The target is phosphatidylglycerophosphatase A from Bacillaceae.

Target sequence: MNNQQDLYLAAKTALSDRGVDLNELAILVCNAQRKHNPDITEEIAMHHINSVLKKREIQHAILTGIALDVAAEQKLLPEPLLGIIERDEGLYGVDETLAMSITGCYGSIASSNFGYFDITKPGIIGLYNDKKAKPGEVHTFLDDILCSIVAASCSRLAHRNG

Starting minibinder sequence: DNGPANEYEKEFVEAFFKYFKRKSPKYYLIVKPYYDKAKKGELTKGEFKEFLKVMASEMGISFEQMLHMWELFVSYKENQ

Predicted complex (target, then binder):
């Protein structure tokens, strides 16, 4: 807990414990970037994903959002907050605000990418939004966090090429 | 502009409909007419372009940012 490596490992572990496969996020980055980066590979996409995960602000956002989802699953939050998070209430905007702190590190292009992923929910992102696929689980914060990680990675790639 | 919207255009409208049905009654009411036409096969390409402009304005983003989202969607669909 005393250095950047500890936070990096904690964030990756938190994602893994929620069942997130970073290789699936790499596929989304590749699909989003292939038109403008025809040489993109999943290995290159993974490099940028890991670079995003090395930023402290992003590590804090990941840990915070997942902790709130887990606390809601375990009924450890007081009402009315518990119900708001469990139901993923549409007017509860705190999950988007937390996720946008990640994209805020990468400018307006990241914000457009976030909107795309959050609205269309491609690939694994759609799986966490589908309550029938993961019954009993709370992913109110996680699905937005995944959108932000992918969007930030896409923006990182766009800035290198532009 | 009076030609029918293609499948990608209809699916993009549907994504906004599903999203705002949950997230925002205001934007839901704006998207719903376009979605209803898309569902019936009556949405035109001109109406899809109108949808993009209206939604960009309502969401407080530029039309260029909305077109970027559309380009990402098409790219994703073409790689499936």
């Amino acid at each position: 807990m005393n250095n950047q490596q500890d936070l990096y490992l904690a964030a990756k572990t938190a994602l893994s414990d929620r069942g997130v496969d970073l290789n699936e996020l790499a596929i989304l980055v590749c699909n989003a970037q292939r038109k403008h980066n025809p040489d993109i590979t999943e290995e290159i996409a993974m490099h940028h994903i890991n670079s995003v995960l090395k930023k402290r602000e992003i590590q804090h956002a990941i840990l915070t959002g997942i902790a709130l989802d887990v606390a809601a699953e375990q009924k450890l939050l007081p009402e009315p907050l518990l119900g708001i998070i469990e139901r993923d209430e549409g007017l509860y905007g705190v999950d988007e605000t937390l996720a946008m702190s990640i994209t805020g590190c990468y400018g307006s292009i990241a914000s457009s990418n976030f909107g795309y992923f959050d609205i269309t929910k491609p690939g694994i992102i759609g799986l966490y939004n589908d309550k029938k696929a993961k019954p009993g689980e709370v992913h109110t914060f996680l699905d937005d966090i995944l959108c932000s990680i992918v969007a930030a990675s896409c923006s990182r790639l766009a800035h290198r090429n532009g | 502009d009076n030609g029918p919207a293609n499948e990608y255009e209809k699916e993009f409208v549907e994504a906004f409909f599903k999203y705002f049905k949950r997230k925002s009654p205001k934007y839901y009411l704006i998207v719903k007419p376009y979605y209803d036409k898309a569902k019936k096969g009556e949405l035109t390409k001109g109406e899809f372009k109108e949808f993009l402009k209206v939604m960009a304005s309502e969401m407080g983003i530029s039309f260029e940012q909305m077109l970027h989202m559309w380009e990402l969607f098409v790219s994703y669909k073409e790689n499936q």

Every structure and binding effect described here was computed, and none was measured.

## Candidate 1: F16V and M59G

Phe16, in the binder's first helix, rested against target Ile119, which Met59 in the third helix only grazed. Carrying F16V and M59G, the binder was predicted to bind far worse than the starting design, which remained the parent sequence. No reliable bound structure emerged. Shrinking both side chains may have uncovered Ile119, and glycine may have loosened the third helix, but their effects could not be separated.

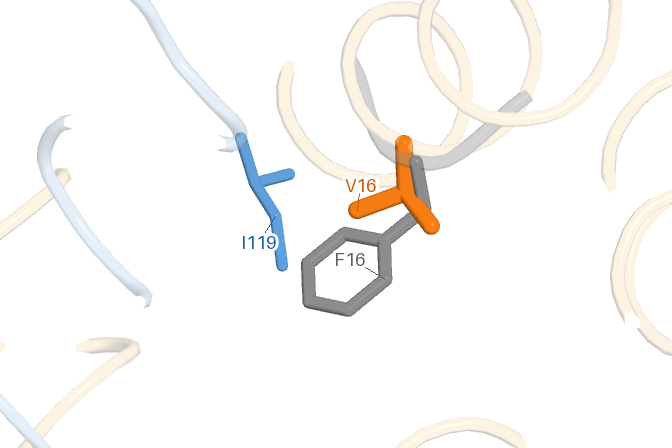
F16V overlaid on the parent's pose, with the old side chain in gray, the new one in orange and target Ile119 in blue. Here and below, any dashes link polar atoms that lie close in one sampled model; the description keeps to bonds found in a majority of the models.

## Candidate 2: K23R and S75P

Binder Lys23 lay against target Gly90 and formed a salt bridge with target Glu96, while Ser75, in the binder's fourth helix, hydrogen-bonded to the backbone of target Asn31. Together, K23R and S75P seemed to diminish predicted affinity, and both were dropped. The binder could not be placed with confidence. Proline is a plausible cause, since it disrupts helices whereas arginine preserves the charge, but neither was tested alone.

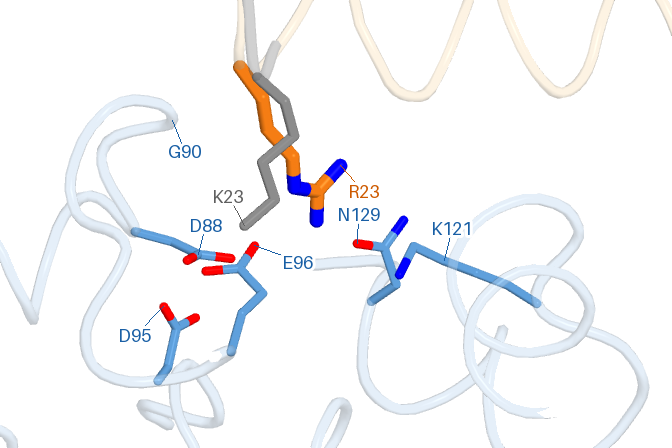
K23R overlaid on the parent's pose, near target Asp88, Gly90, Asp95 and Glu96.

## Candidate 3: K23M and L72G

K23M removed the charge that paired with target Glu96, and L72G removed a fourth-helix leucine lying against target Ala32 and Tyr116. As a result, much of the predicted affinity was lost, and the parent sequence stayed. There was no trustworthy pose to inspect, though giving up both a salt bridge and a hydrophobic contact could account for the drop.

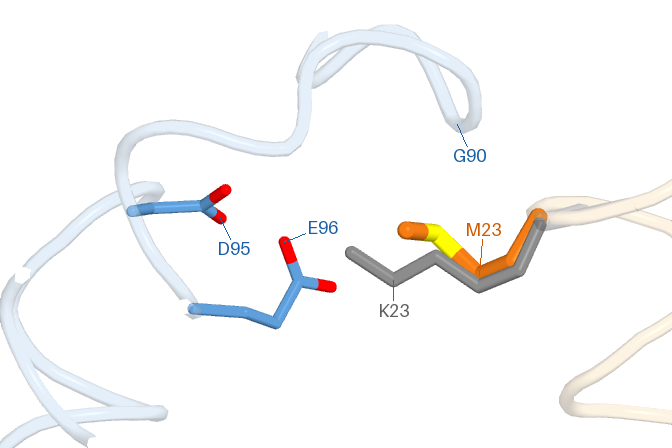
K23M overlaid on the parent's pose, near target Gly90, Asp95 and Glu96.

## Candidate 4: F73H

Phe73, in the binder's fourth helix, sat against target Tyr116 and Thr120. Carrying F73H, the binder was predicted to bind far better, and it became the parent sequence.

Histidine kept a ring against target Tyr116 and added a hydrogen bond to it, suggesting that this tyrosine suits a partner that is both flat and polar. Nearby, binder Ser75 gained contacts with target Ala32 and Lys35, and binder Tyr76 reached Tyr116. These gains apparently outweighed binder residues 12 and 73 leaving target Thr120, and Tyr76 losing its hydrogen bond to the backbone of target Gly123.

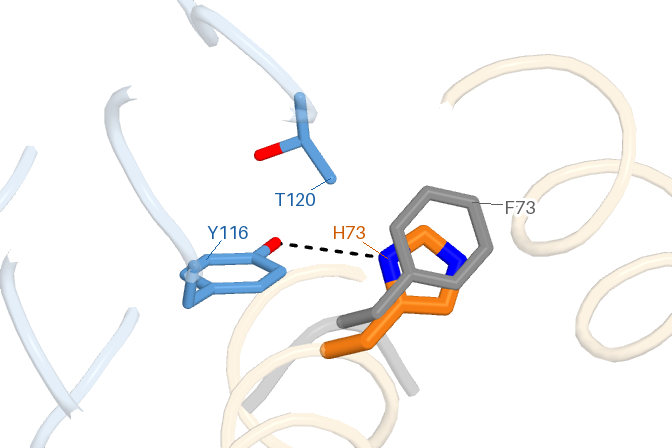
F73H beside target Tyr116 and Thr120.

## Candidate 5: Y76V

One turn further along, binder Tyr76 spread across target Leu28, Asn31, Ala32, Tyr116 and Pro122. Y76V seemed to enhance modelled affinity and was carried forward. Valine kept all those partners except Asn31, and binder Ser75 shifted its packing from target Lys35 to Ala32. A compact hydrophobic side chain probably fitted this mostly nonpolar patch more comfortably than a bulky ring.

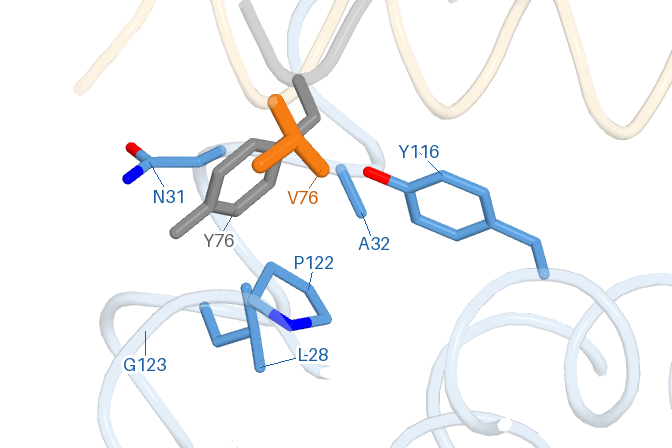
Y76V among target Leu28, Asn31, Ala32, Tyr116 and Pro122.

## Candidate 6: I61K and E71D

Ile61, in a binder loop, had no lasting contact with the target, and Glu71 in the fourth helix only brushed target His36. With I61K and E71D, predicted affinity was gained, so both entered the parent sequence. Lys61 found no steady partner either, and Asp71 only skimmed target Lys35 and His36. These contacts did not explain the gain or show which substitution mattered.

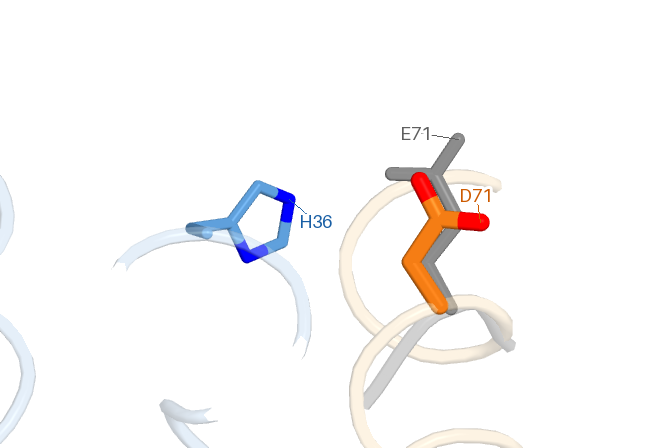
E71D near target His36.

## Candidate 7: V76T

Binder Val76 nestled against target Leu28, Ala32 and Tyr116. Carrying V76T, the binder was expected to bind worse than the parent sequence, so valine stayed. Threonine touched target Tyr116 and Pro122 but not Leu28 or Ala32. The two side chains have nearly the same shape, so the likely cost was putting a hydroxyl where a methyl group had met nonpolar surface.

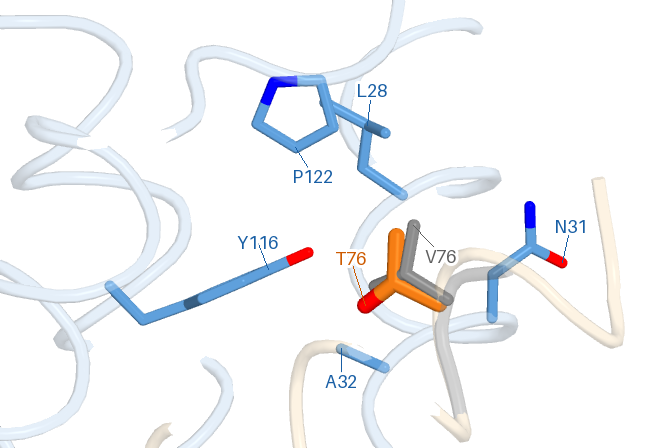
V76T among target Leu28, Ala32, Tyr116 and Pro122.

## Candidate 8: A15V and F16W

In the binder's first helix, Ala15 touched target Thr120 and Phe16 touched target Ile119. A15V with F16W seemed to diminish computed affinity sharply, and the pair was discarded. Both larger residues kept their partners, while binder Val76 lost target Leu28. Extra bulk at either position may have nudged the binder out of its seat.

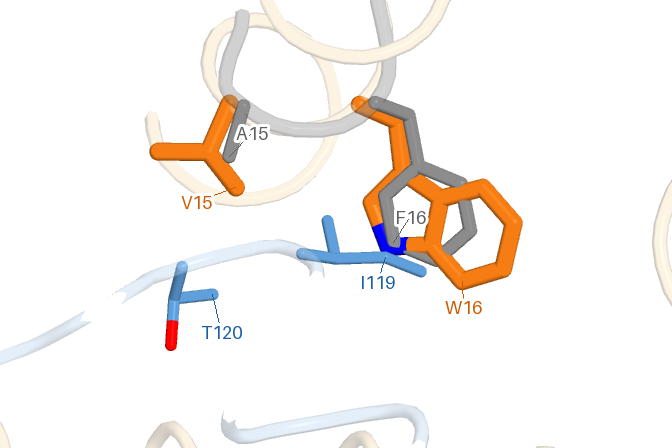
A15V and F16W beside target Ile119 and Thr120.

## Candidate 9: H73V

Binder His73 both leaned on target Tyr116 and hydrogen-bonded to it. As a result of H73V, a large share of predicted affinity was lost, and histidine was retained. Valine still touched the tyrosine but offered neither a ring nor a hydrogen bond.

The first helix changed too: binder Phe12 and Ala15 lost target Tyr116 and Thr120 respectively, and binder Lys23 switched its salt bridge from target Glu96 to Asp88. Position 73 may therefore help set how both helices sit.

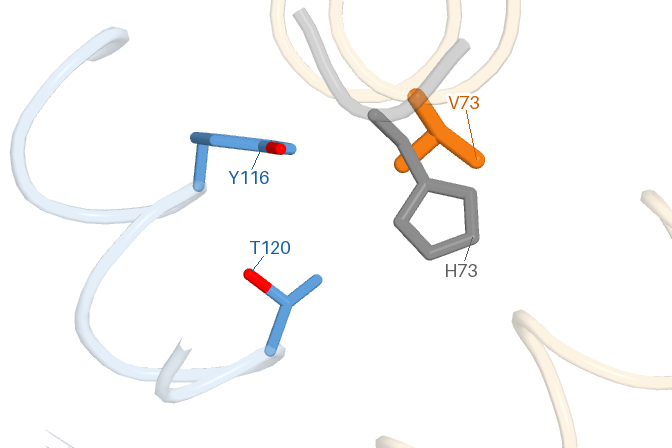
H73V beside target Tyr116 and Thr120.

## Candidate 10: R22K

Arg22, in the binder's first helix, held Asp88 in a target loop through a salt bridge and a hydrogen bond to its backbone. Carrying R22K, the binder was predicted to bind much like the parent sequence, which was kept. Lysine reproduced both interactions and also lay against target Asp88 and Gly90, so either long, positive side chain appeared to serve.

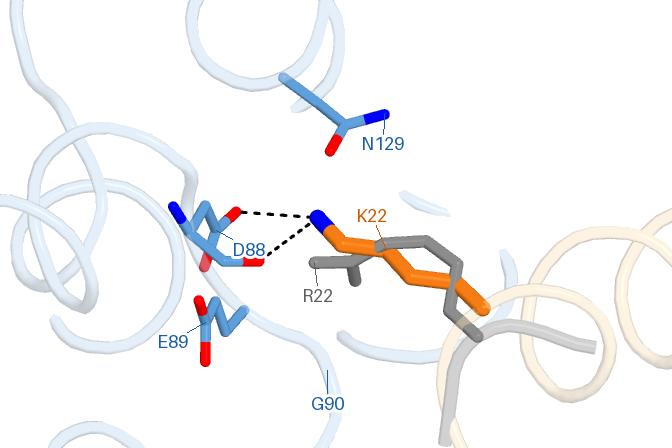
R22K near target Asp88, Glu89 and Gly90.

## Candidate 11: S75N and V76Q

Binder Ser75 hydrogen-bonded to the backbone of target Asn31 and Ala32, while binder Val76 covered target Leu28, Ala32 and Tyr116. S75N with V76Q seemed to diminish predicted affinity greatly, and neither was kept.

Asn75 retained the bond to Ala32 alone. Gln76 bonded to the Leu28 backbone but gave up packing against Leu28 and Ala32, and binder His73 lost its bond to Tyr116. The new polar contacts, including one from binder Asn79 to the Asn31 backbone, probably could not repay the loss of a snug hydrophobic fit, though either substitution could have contributed.

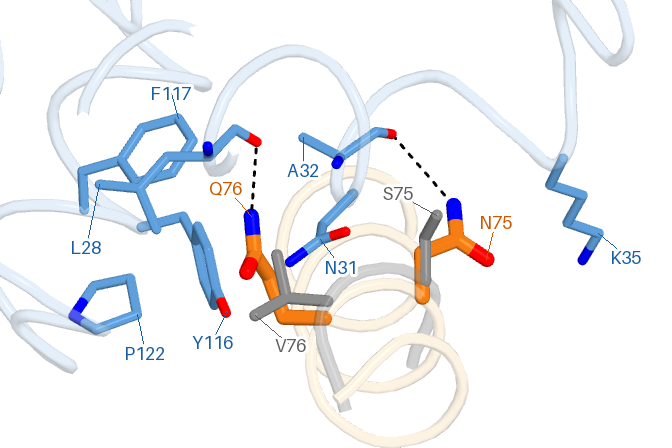
S75N and V76Q among target Leu28, Asn31, Ala32, Lys35 and Tyr116.

## Candidate 12: F17A

Phe17 sat in the binder's first helix without a persistent target partner. With F17A, computed affinity was neither clearly gained nor lost, and the parent sequence stood. Alanine made no steady contact either, consistent with a position that contributes little to the interface.

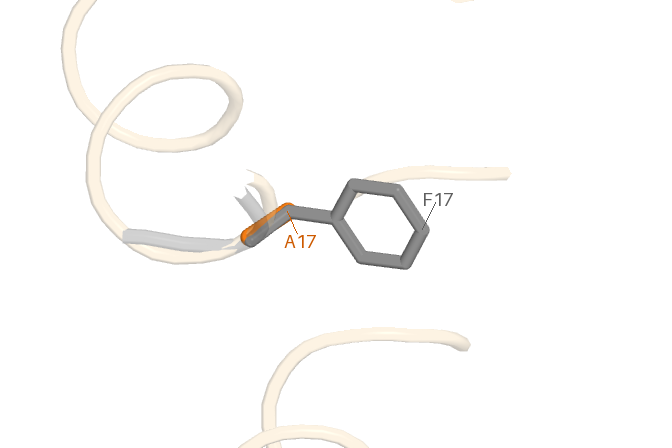
F17A, with no target residue close enough to show.

## Candidate 13: N79S

Asn79, near the end of the binder's fourth helix, rested on target Asn31 and Arg34. Carrying N79S, the binder was modelled as binding about as well as the parent sequence, and the substitution was not adopted. Serine still touched Asn31 and hydrogen-bonded to Arg34, while binder His73 lost its bond to target Tyr116 and binder Val76 lost target Leu28. The changes may have offset each other, or histidine's value may extend beyond that hydrogen bond.

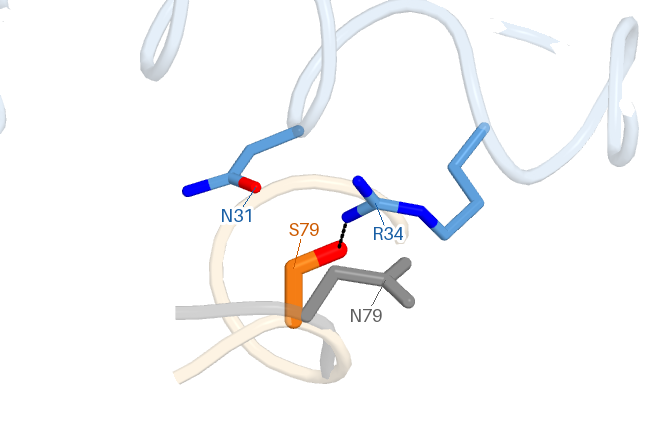
N79S beside target Asn31 and Arg34.

## Candidate 14: Y19H and N79Y

Tyr19, in the binder's first helix, lay against target Asp118 and Ile119 and hydrogen-bonded to the aspartate, while binder Asn79 touched target Asn31 and Arg34. Y19H with N79Y seemed to enhance predicted affinity, and both joined the parent sequence.

His19 kept the packing without the hydrogen bond, binder Phe20 reached Ile119, and Tyr79 added target Lys35 to its contacts. A smaller ring at 19 may have let the helix settle, and a larger one at 79 may have covered more surface, but neither could be credited alone.

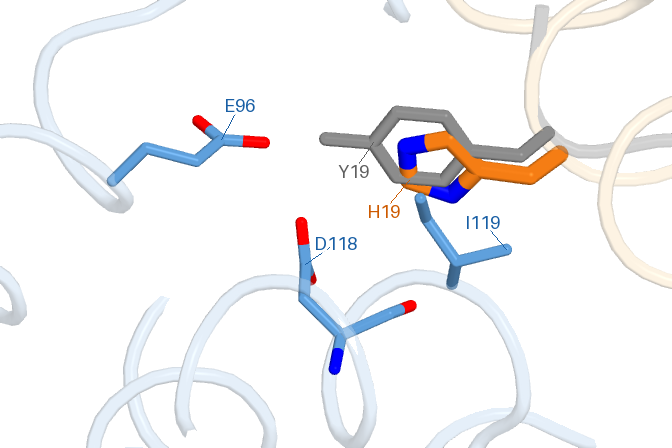
Y19H near target Glu96, Asp118 and Ile119.

## Candidate 15: H73F and V76G

H73F restored phenylalanine where histidine had hydrogen-bonded to target Tyr116, and V76G removed the side chain covering target Leu28, Ala32 and Tyr116. As a result, predicted affinity was lost, and the pair was set aside. Phe73 touched target Tyr116 and Thr120 without a hydrogen bond, Gly76 made only a backbone hydrogen bond with target Asn31, and binder Phe12 lost Tyr116. Both the missing polar contact and the bare hydrophobic patch were plausible causes.

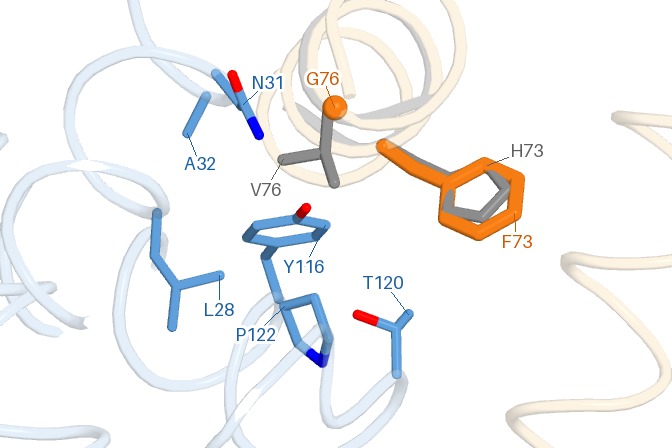
H73F and V76G among target Leu28, Asn31, Ala32, Tyr116 and Thr120.

## The best design and what the predictions favored

Candidate 14 was the best overall. It carried Y19H, I61K, E71D, F73H, Y76V and N79Y, had a confidently modelled interface, and was predicted to bind far better than the start.

Final sequence: DNGPANEYEKEFVEAFFKHFKRKSPKYYLIVKPYYDKAKKGELTKGEFKEFLKVMASEMGKSFEQMLHMWDLHVSVKEYQ

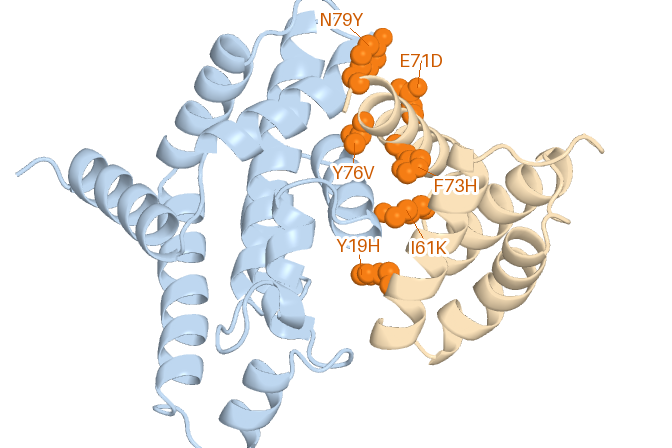
The final complex, with the target in pale blue, the binder in pale orange and the side chains that differ from the start as orange spheres.

The predictions favored an interface carried by the binder's first and fourth helices. On the fourth, the clearest preferences were histidine at 73, offering a polar ring to target Tyr116, and a compact hydrophobic residue at 76 against target Leu28 and Ala32. Binder Met69 and Leu72 also covered Tyr116, His68 bonded to target Asn113, and Ser75 bonded to the target backbone. In the final model, binder Asp71 formed a salt bridge with target Lys35, beside binder Tyr79.

On the first helix, the favored design placed rings at 16, 19 and 20 around target Ile119, a small alanine at 15 against target Thr120, and positive charges at 22 and 23 facing target Asp88 and Glu96.

Single substitutions argued against valine or phenylalanine at 73 and threonine or tyrosine at 76. With less certainty, because they came in pairs, the predictions also disfavored glycine or proline within the helices, resizing binder Ala15 or Phe16, removing the charge at 23, and longer polar side chains at 75 and 76.